# Changing a minibinder against an AraC effector-binding domain

The surface this binder covers is a stretch of strands and neighbouring loops, with aromatic, proline and polar side chains. It belongs to an AraC effector-binding domain-containing protein from Bacillaceae, and the 68-residue binder lays its first two helices against it.

Target sequence: MQGQIVYKEGFSVVGVAQKRSKLNKRDEDIVKALWEQMEQNYSTIPHRKHDHIMTGICLPPFENDYFYITGVEVNDPTTIPKGMNVHTFPAYTYIQYEHKGTFESLHKTYEMIQKNWLSKSGHQAIPGPTLEIVDTSTHFNVDNDIVIKIHIPIKIGQ

Starting binder: DFFVELLYFLFYQFLEQGDLEGFRKQLRLDEAAYEEEVEKSDDEEVKKDAKFYLEVIDEFFELVKKLE

The predicted pose of the binder on its target:
Amino acid sequence: MQGQIVYKEGFSVVGVAQKRSKLNKRDEDIVKALWEQMEQNYSTIPHRKHDHIMTGICLPPFENDYFYITGVEVNDPTTIPKGMNVHTFPAYTYIQYEHKGTFESLHKTYEMIQKNWLSKSGHQAIPGPTLEIVDTSTHFNVDNDIVIKIHIPIKIGQ
Amino acid sequence: DFFVELLYFLFYQFLEQGDLEGFRKQLRLDEAAYEEEVEKSDDEEVKKDAKFYLEVIDEFFELVKKLE
Repeated sequence: MQGQIVYKEGFSVVGVAQKRSKLNKRDEDIVKALWEQMEQNYSTIPHRKHDHIMTGICLPPFENDYFYITGVEVNDPTTIPKGMNVHTFPAYTYIQYEHKGTFESLHKTYEMIQKNWLSKSGHQAIPGPTLEIVDTSTHFNVDNDIVIKIHIPIKIGQ
Repeated sequence: DFFVELLYFLFYQFLEQGDLEGFRKQLRLDEAAYEEEVEKSDDEEVKKDAKFYLEVIDEFFELVKKLE
């Protein structure tokens, strides 16, 4: 798959962060549950930049753990629902790939990105947030196929 | 601690981009949230945690100040 280059300015996400482990074989089920919970609750977040866009953010791992954030982009992060936090990120250039499949199959798409698509793109992955952007207007059931726009932070190749 | 680890991680993201003002913005948002919890929460455990996090946030403000 040929990736699309996307520049994204600094942004704020309101949502929940969770520390995850690469050693947990059920980690994808837990991520799926986080998305389902956010889909049920995101409408309580004021000042959403888009009405039907949810954003998952995977931060680079620290040892065997990594931070995972589910939430929505906001234009004004000053009013935050109880139990949620704001998370602010700097600008990055990303290469965007599309996942069409279940949450359970997402790891296969990441394997294809790392082993085939990104390595052949001429661009270099850099440390930074990986974005998983979902249009919730068509995603009421996390057990079915979904479309995820995966954003890998990169340095443009020559 | 989860909050402290997350703040260090975000700090390094902004530092690498040369955007410490973006990190100050994050610190100000966290500060406002925890100050509100100290003022308005009825739960003494929540207040205690919020006061600790405000101390951590102050330490990060001083760290950023030293780098400027």

All structures here come from models, and the effects on binding are predicted from those modelled interfaces, not measured. Each mutant is compared with the parent sequence, meaning the best design so far. Changes are always in the binder.

## Q17F

Problem: Q17, on binder helix 1, rests against target P90 and Y92. Is Q17F expected to keep, gain or lose binding?

Solution: It is likely to lose binding. The mutant cannot be placed reliably, so its contacts are uncertain. A rigid ring may fit this spot less well than a flexible amide.

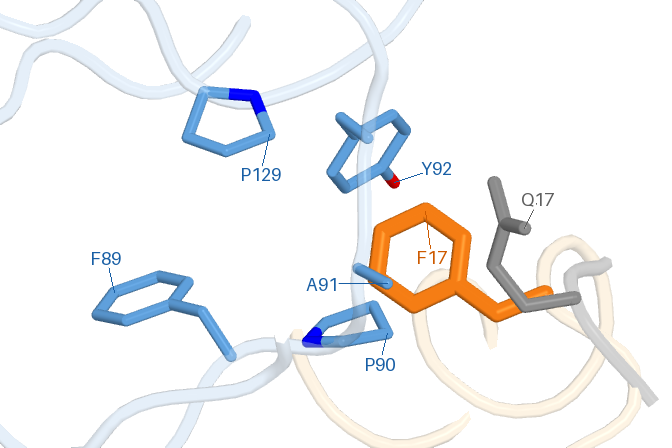
Q17F, laid onto the parent's pose near target P90 and Y92, with the old side chain gray, the new one orange and target residues blue. Here and below, any dashes link polar atoms that lie close in one sampled model; the discussion ignores those that don't recur across predictions.

## F14M

Problem: F14, on helix 1, lies against target T88, F89 and P90. Evaluate the effect of F14M on affinity.

Solution: Predicted affinity decreases. Again the pose is uncertain, but this patch may prefer a flat ring to a flexible chain.

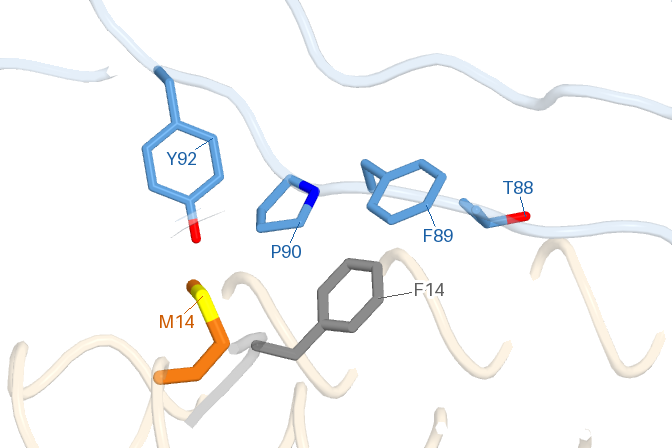
F14M beside target T88, F89 and P90.

## Q13M

Problem: Q13, on helix 1, touches target P90 and hydrogen-bonds to target Y92. Is Q13M deleterious to binding?

Solution: No, it is predicted to be highly advantageous. M13 gives up the hydrogen bond and nestles among target L59, F89, P90 and P129. These nonpolar surroundings probably suit a hydrophobic side chain better than an amide. Q13M enters the parent sequence.

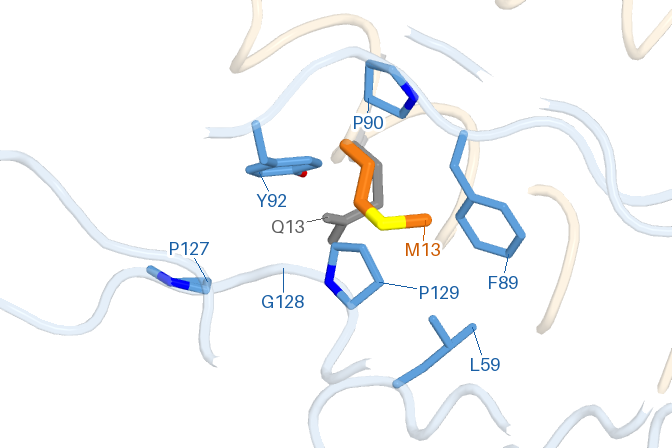
Q13M among target L59, F89, P90, Y92 and P129.

## L6F

Problem: L6, on helix 1, leans on target F67. Should I prioritize L6F when choosing binders to make?

Solution: No, predicted binding falls. F6 reaches target L59, I69 and H87 as well as F67, while binder F9 trades F67 for L59 and P60. The larger ring may crowd its neighbour despite the added contact.

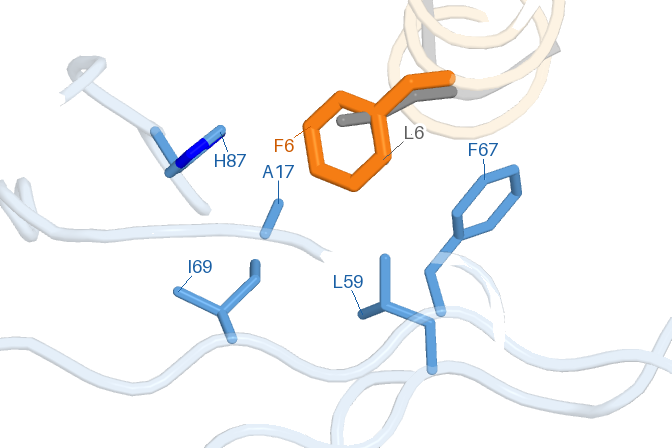
L6F near target L59, F67, I69 and H87.

## Q26N

Problem: Q26, on helix 2, hydrogen-bonds to the backbone of target V86 and T88 and to the T88 side chain. Would Q26N keep, gain or lose binding?

Solution: It is likely to lose binding. N26 holds on to T88 but drops the bond to V86, probably because it is too short to span both.

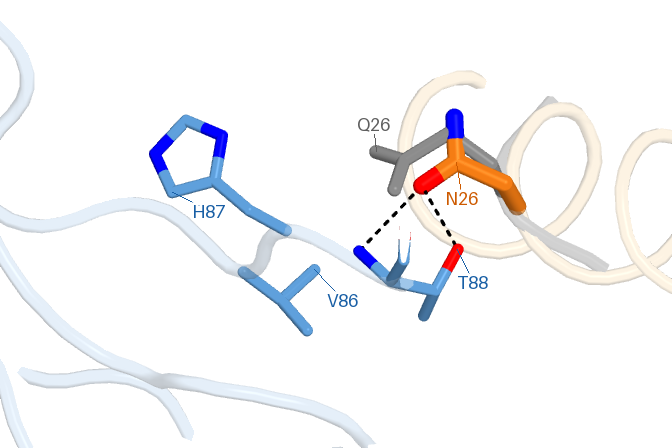
Q26N alongside target V86, H87 and T88.

## G22S

Problem: G22, on helix 2, only grazes target T88. What does G22S do to affinity?

Solution: Predicted affinity decreases sharply. S22 makes no lasting contact with the target, so contacts do not explain the loss. The binder may need glycine's small size or backbone freedom here.

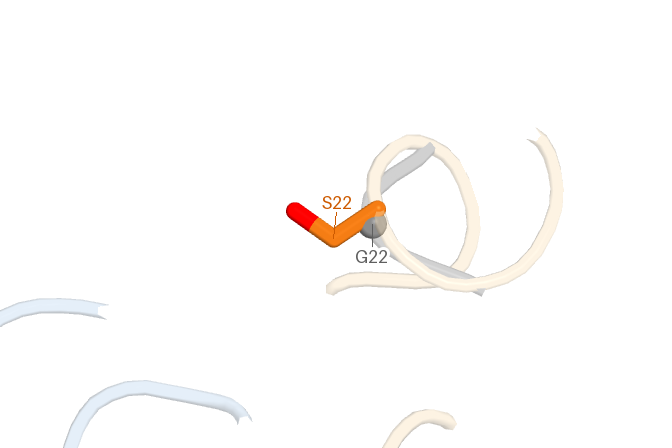
G22S, with no target residue close enough to be drawn.

## F14H

Problem: F14 covers target T88, F89 and P90. Is F14H deleterious?

Solution: No, it is predicted to be advantageous. H14 stays against F89 and P90, while binder L6 gains target H87 and binder F9 gains target L59 and P60. Histidine keeps the flat ring that methionine lacks, and its smaller size may let the helix settle. F14H joins the parent sequence.

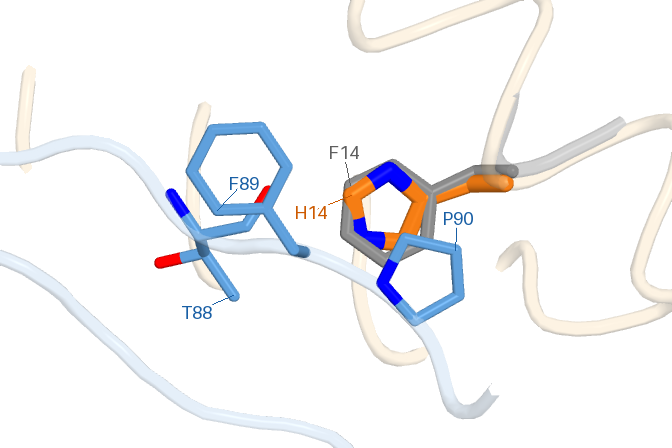
F14H beside target T88, F89 and P90.

## E5Y, M13I, H14M and Q26L

Problem: Binder E5, on helix 1, forms a salt bridge with target K19 and touches F67. M13 and H14 share target F89 and P90, and Q26 bonds to the target backbone. Should I prioritize E5Y, M13I, H14M and Q26L together?

Solution: No, predicted binding falls steeply, and the binder shifts. Y5 meets target L59, F62 and F67, I13 touches only P127, M14 only P90, and L26 lies on T88, F89 and P90. Losing the salt bridge and backbone bonds may contribute, but no single change can be blamed.

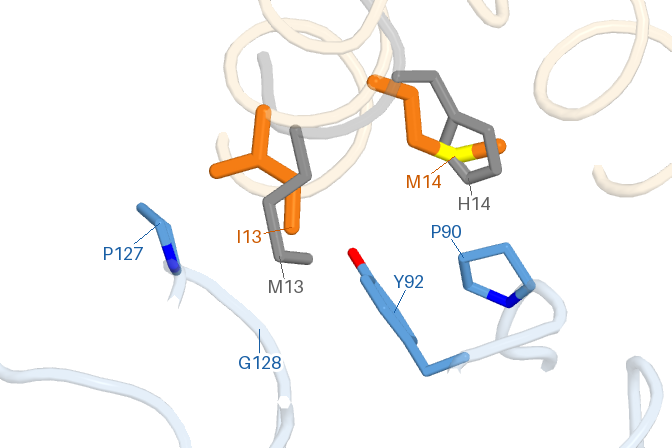
M13I and H14M near target P90 and P127, with the old binder laid onto the new pose.

## F9Y

Problem: F9, on helix 1, sits against target L59, P60 and F67. Is F9Y expected to keep, gain or lose binding?

Solution: It is likely to keep it. Y9 retains those contacts and hydrogen-bonds to the P60 backbone, perhaps only repaying the cost of taking its hydroxyl out of water. The parent sequence keeps F9.

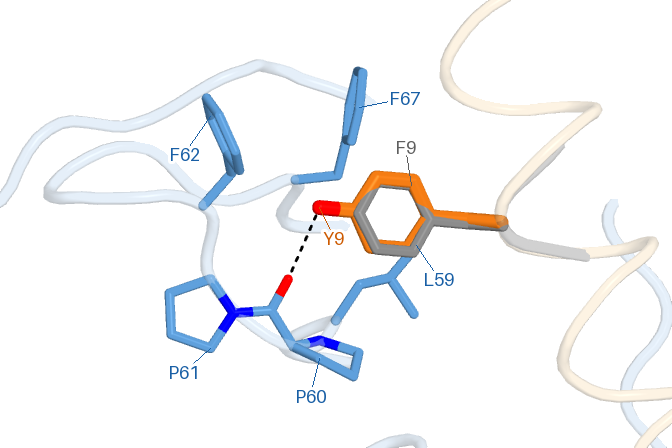
F9Y against target L59, P60 and F67.

## L10I

Problem: L10, on helix 1, contacts target F89. Evaluate the effect of L10I on affinity.

Solution: No discernible effect is predicted, and L10 stays. I10 also contacts F89, so either aliphatic shape seems to serve. Binder H14 gains a hydrogen bond to target T88, while binder F9 loses target P60.

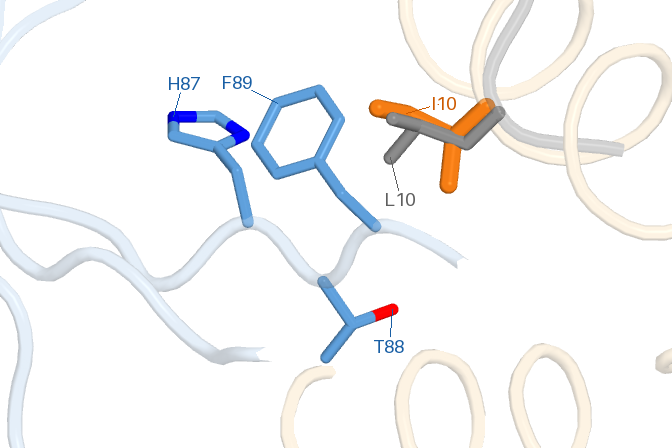
L10I near target H87, T88 and F89.

## A33Q

Problem: A33, on helix 2, has no regular contact with the target. Is A33Q deleterious?

Solution: No, it is predicted to be neutral and is not adopted here. Q33 touches target I80 and hydrogen-bonds to N85 and the M84 backbone, and binder Y34 also bonds to N85. Water may compete for these bonds.

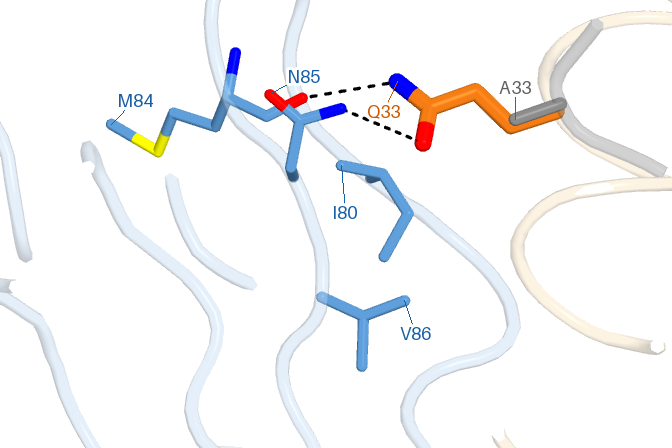
A33Q near target I80, M84 and N85.

## L6N

Problem: L6 now rests on target F67 and H87. Should I prioritize L6N?

Solution: No, predicted binding falls. N6 hydrogen-bonds to H87 but leaves F67, and binder F9 loses target L59 and P60. A polar bond is apparently poor compensation for nonpolar packing here.

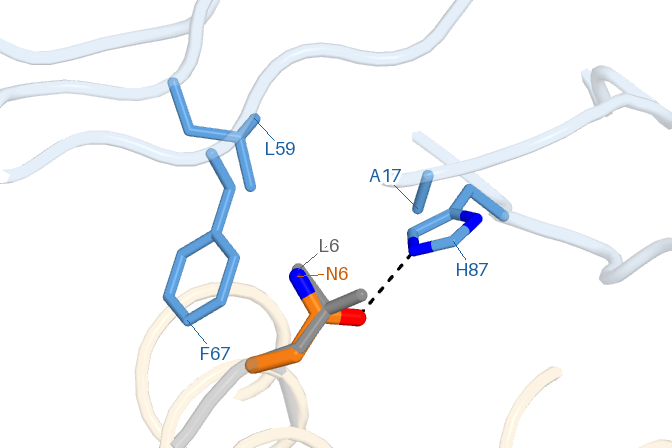
L6N near target F67 and H87.

## F2M

Problem: F2, at the start of helix 1, covers target A17, Q18, K19 and F67. Would F2M keep, gain or lose binding?

Solution: It is likely to keep it, and the parent sequence stands. M2 retains only A17 and F67, suggesting that these nonpolar partners matter most.

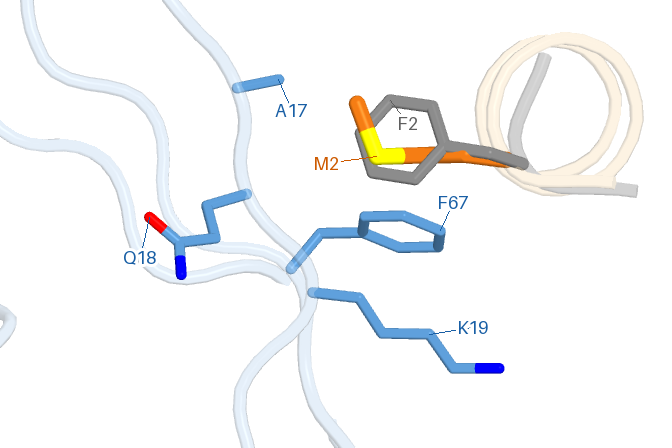
F2M near target A17, Q18, K19 and F67.

## F2L, L6I, D30S and A33Q

Problem: Binder F2 covers target A17, Q18, K19 and F67, and L6 touches F67 and H87. D30 and A33, on helix 2, make no lasting target contact. How do F2L, L6I, D30S and A33Q together affect affinity?

Solution: Predicted affinity increases, and all four changes enter the parent sequence. L2 keeps target A17, Q18 and F67, I6 meets L59 and F67, and S30 remains out of contact. Q33 touches target I80 and bonds to the M84 backbone, and binder Y34 bonds to target N85. A snugger fit around F67 may help, but the credit cannot be divided, and A33Q alone appears neutral.

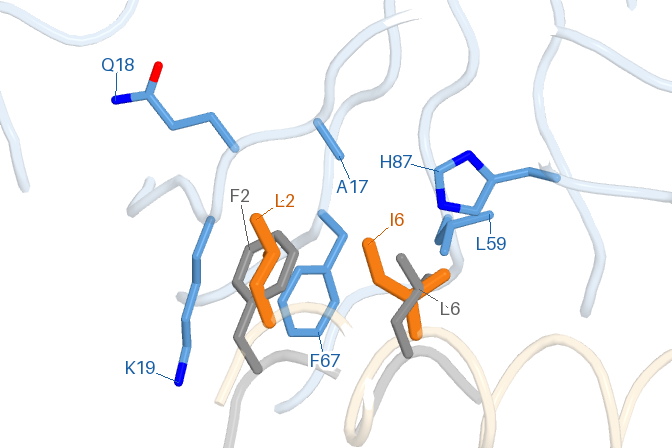
F2L and L6I near target A17, Q18, L59 and F67.

## M13I

Problem: M13 now contacts target P60, F89, P90, G128 and P129. Is M13I deleterious?

Solution: No, it is predicted to be neutral, and M13 stays. I13 touches only F89 and P90, so nonpolar cover of that pair probably matters more than methionine's reach.

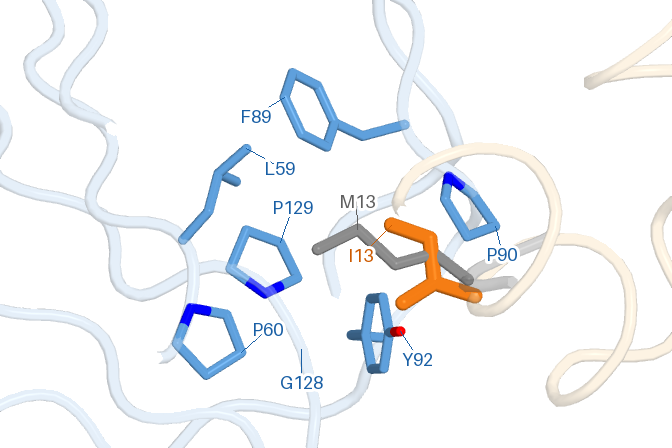
M13I among target P60, F89, P90, G128 and P129.

## F9Y, E21P, D42P and F60Y

Problem: Binder F9 sits on target L59, P60 and F67. Binder E21 (helix 2), D42 (a loop) and F60 (helix 3) have no steady hold on the target. Should I prioritize F9Y, E21P, D42P and F60Y together?

Solution: There is no particular reason to, as predicted binding is about the same. Y9 again adds a bond to the target P60 backbone, and the other three remain out of contact. None is carried forward.

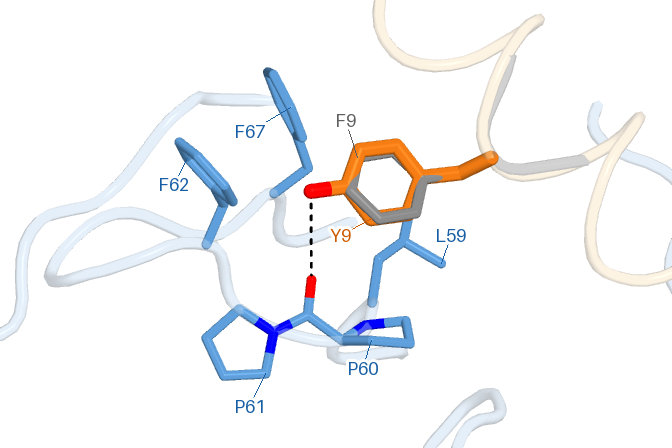
F9Y beside target L59, P60 and F67.

## L2Y, E5M, K25S and Q33W

Problem: Binder L2 touches target A17, Q18 and F67, and E5 pairs with K19. On helix 2, K25 brushes target S12, and Q33 engages I80 and M84. Are L2Y, E5M, K25S and Q33W together expected to keep, gain or lose binding?

Solution: They are likely to keep it, leaving the parent sequence in place. Y2 adds target K19, M5 trades the salt bridge for packing on F62 alongside F67, S25 is out of contact, and W33 keeps only I80. New packing may offset the lost polar bonds.

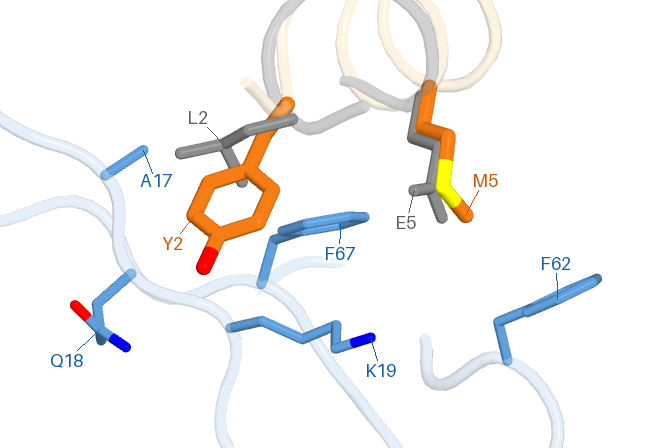
L2Y and E5M near target A17, K19, F62 and F67.

## The resulting design

The best design carries F2L, L6I, Q13M, F14H, D30S and A33Q. It is predicted to bind far better than the starting binder, and its interface is modelled with confidence.

Final binder: DLFVEILYFLFYMHLEQGDLEGFRKQLRLSEAQYEEEVEKSDDEEVKKDAKFYLEVIDEFFELVKKLE

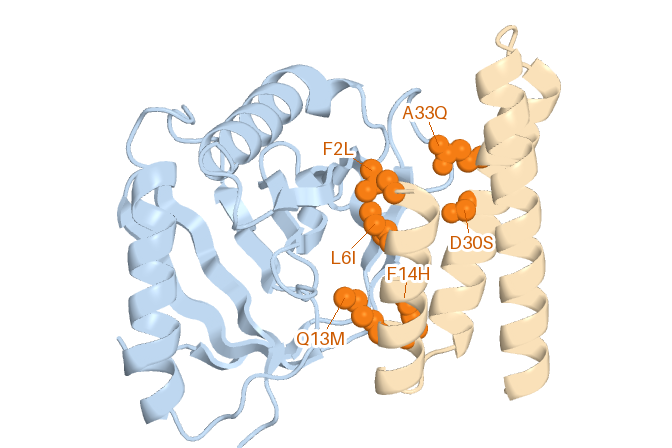
The final complex, with the target pale blue, the binder pale orange and side chains that differ from the start as orange spheres.

## What this target wants

The predictions favor a largely nonpolar face on binder helix 1. Around target F67 and L59, they favor leucine or isoleucine at position 6 and an aromatic ring at 9, while position 2 accepts several hydrophobic side chains. Over target F89 and P90, they favor an aliphatic residue at 10, methionine or isoleucine at 13, histidine at 14 and glutamine at 17.

On helix 2, they favor glycine at 22 and glutamine at 26, which reaches the backbone of target V86 and T88. Binder L29 rests on target P77 and V86, though it is never varied. The salt bridge from binder E5 and the hydrogen bonds from Q33 appear replaceable.

The predictions argue against phenylalanine or asparagine at 6, glutamine at 13, methionine at 14, phenylalanine at 17, serine at 22 and asparagine at 26. An added contact or hydrogen bond is not by itself a sign of stronger predicted binding.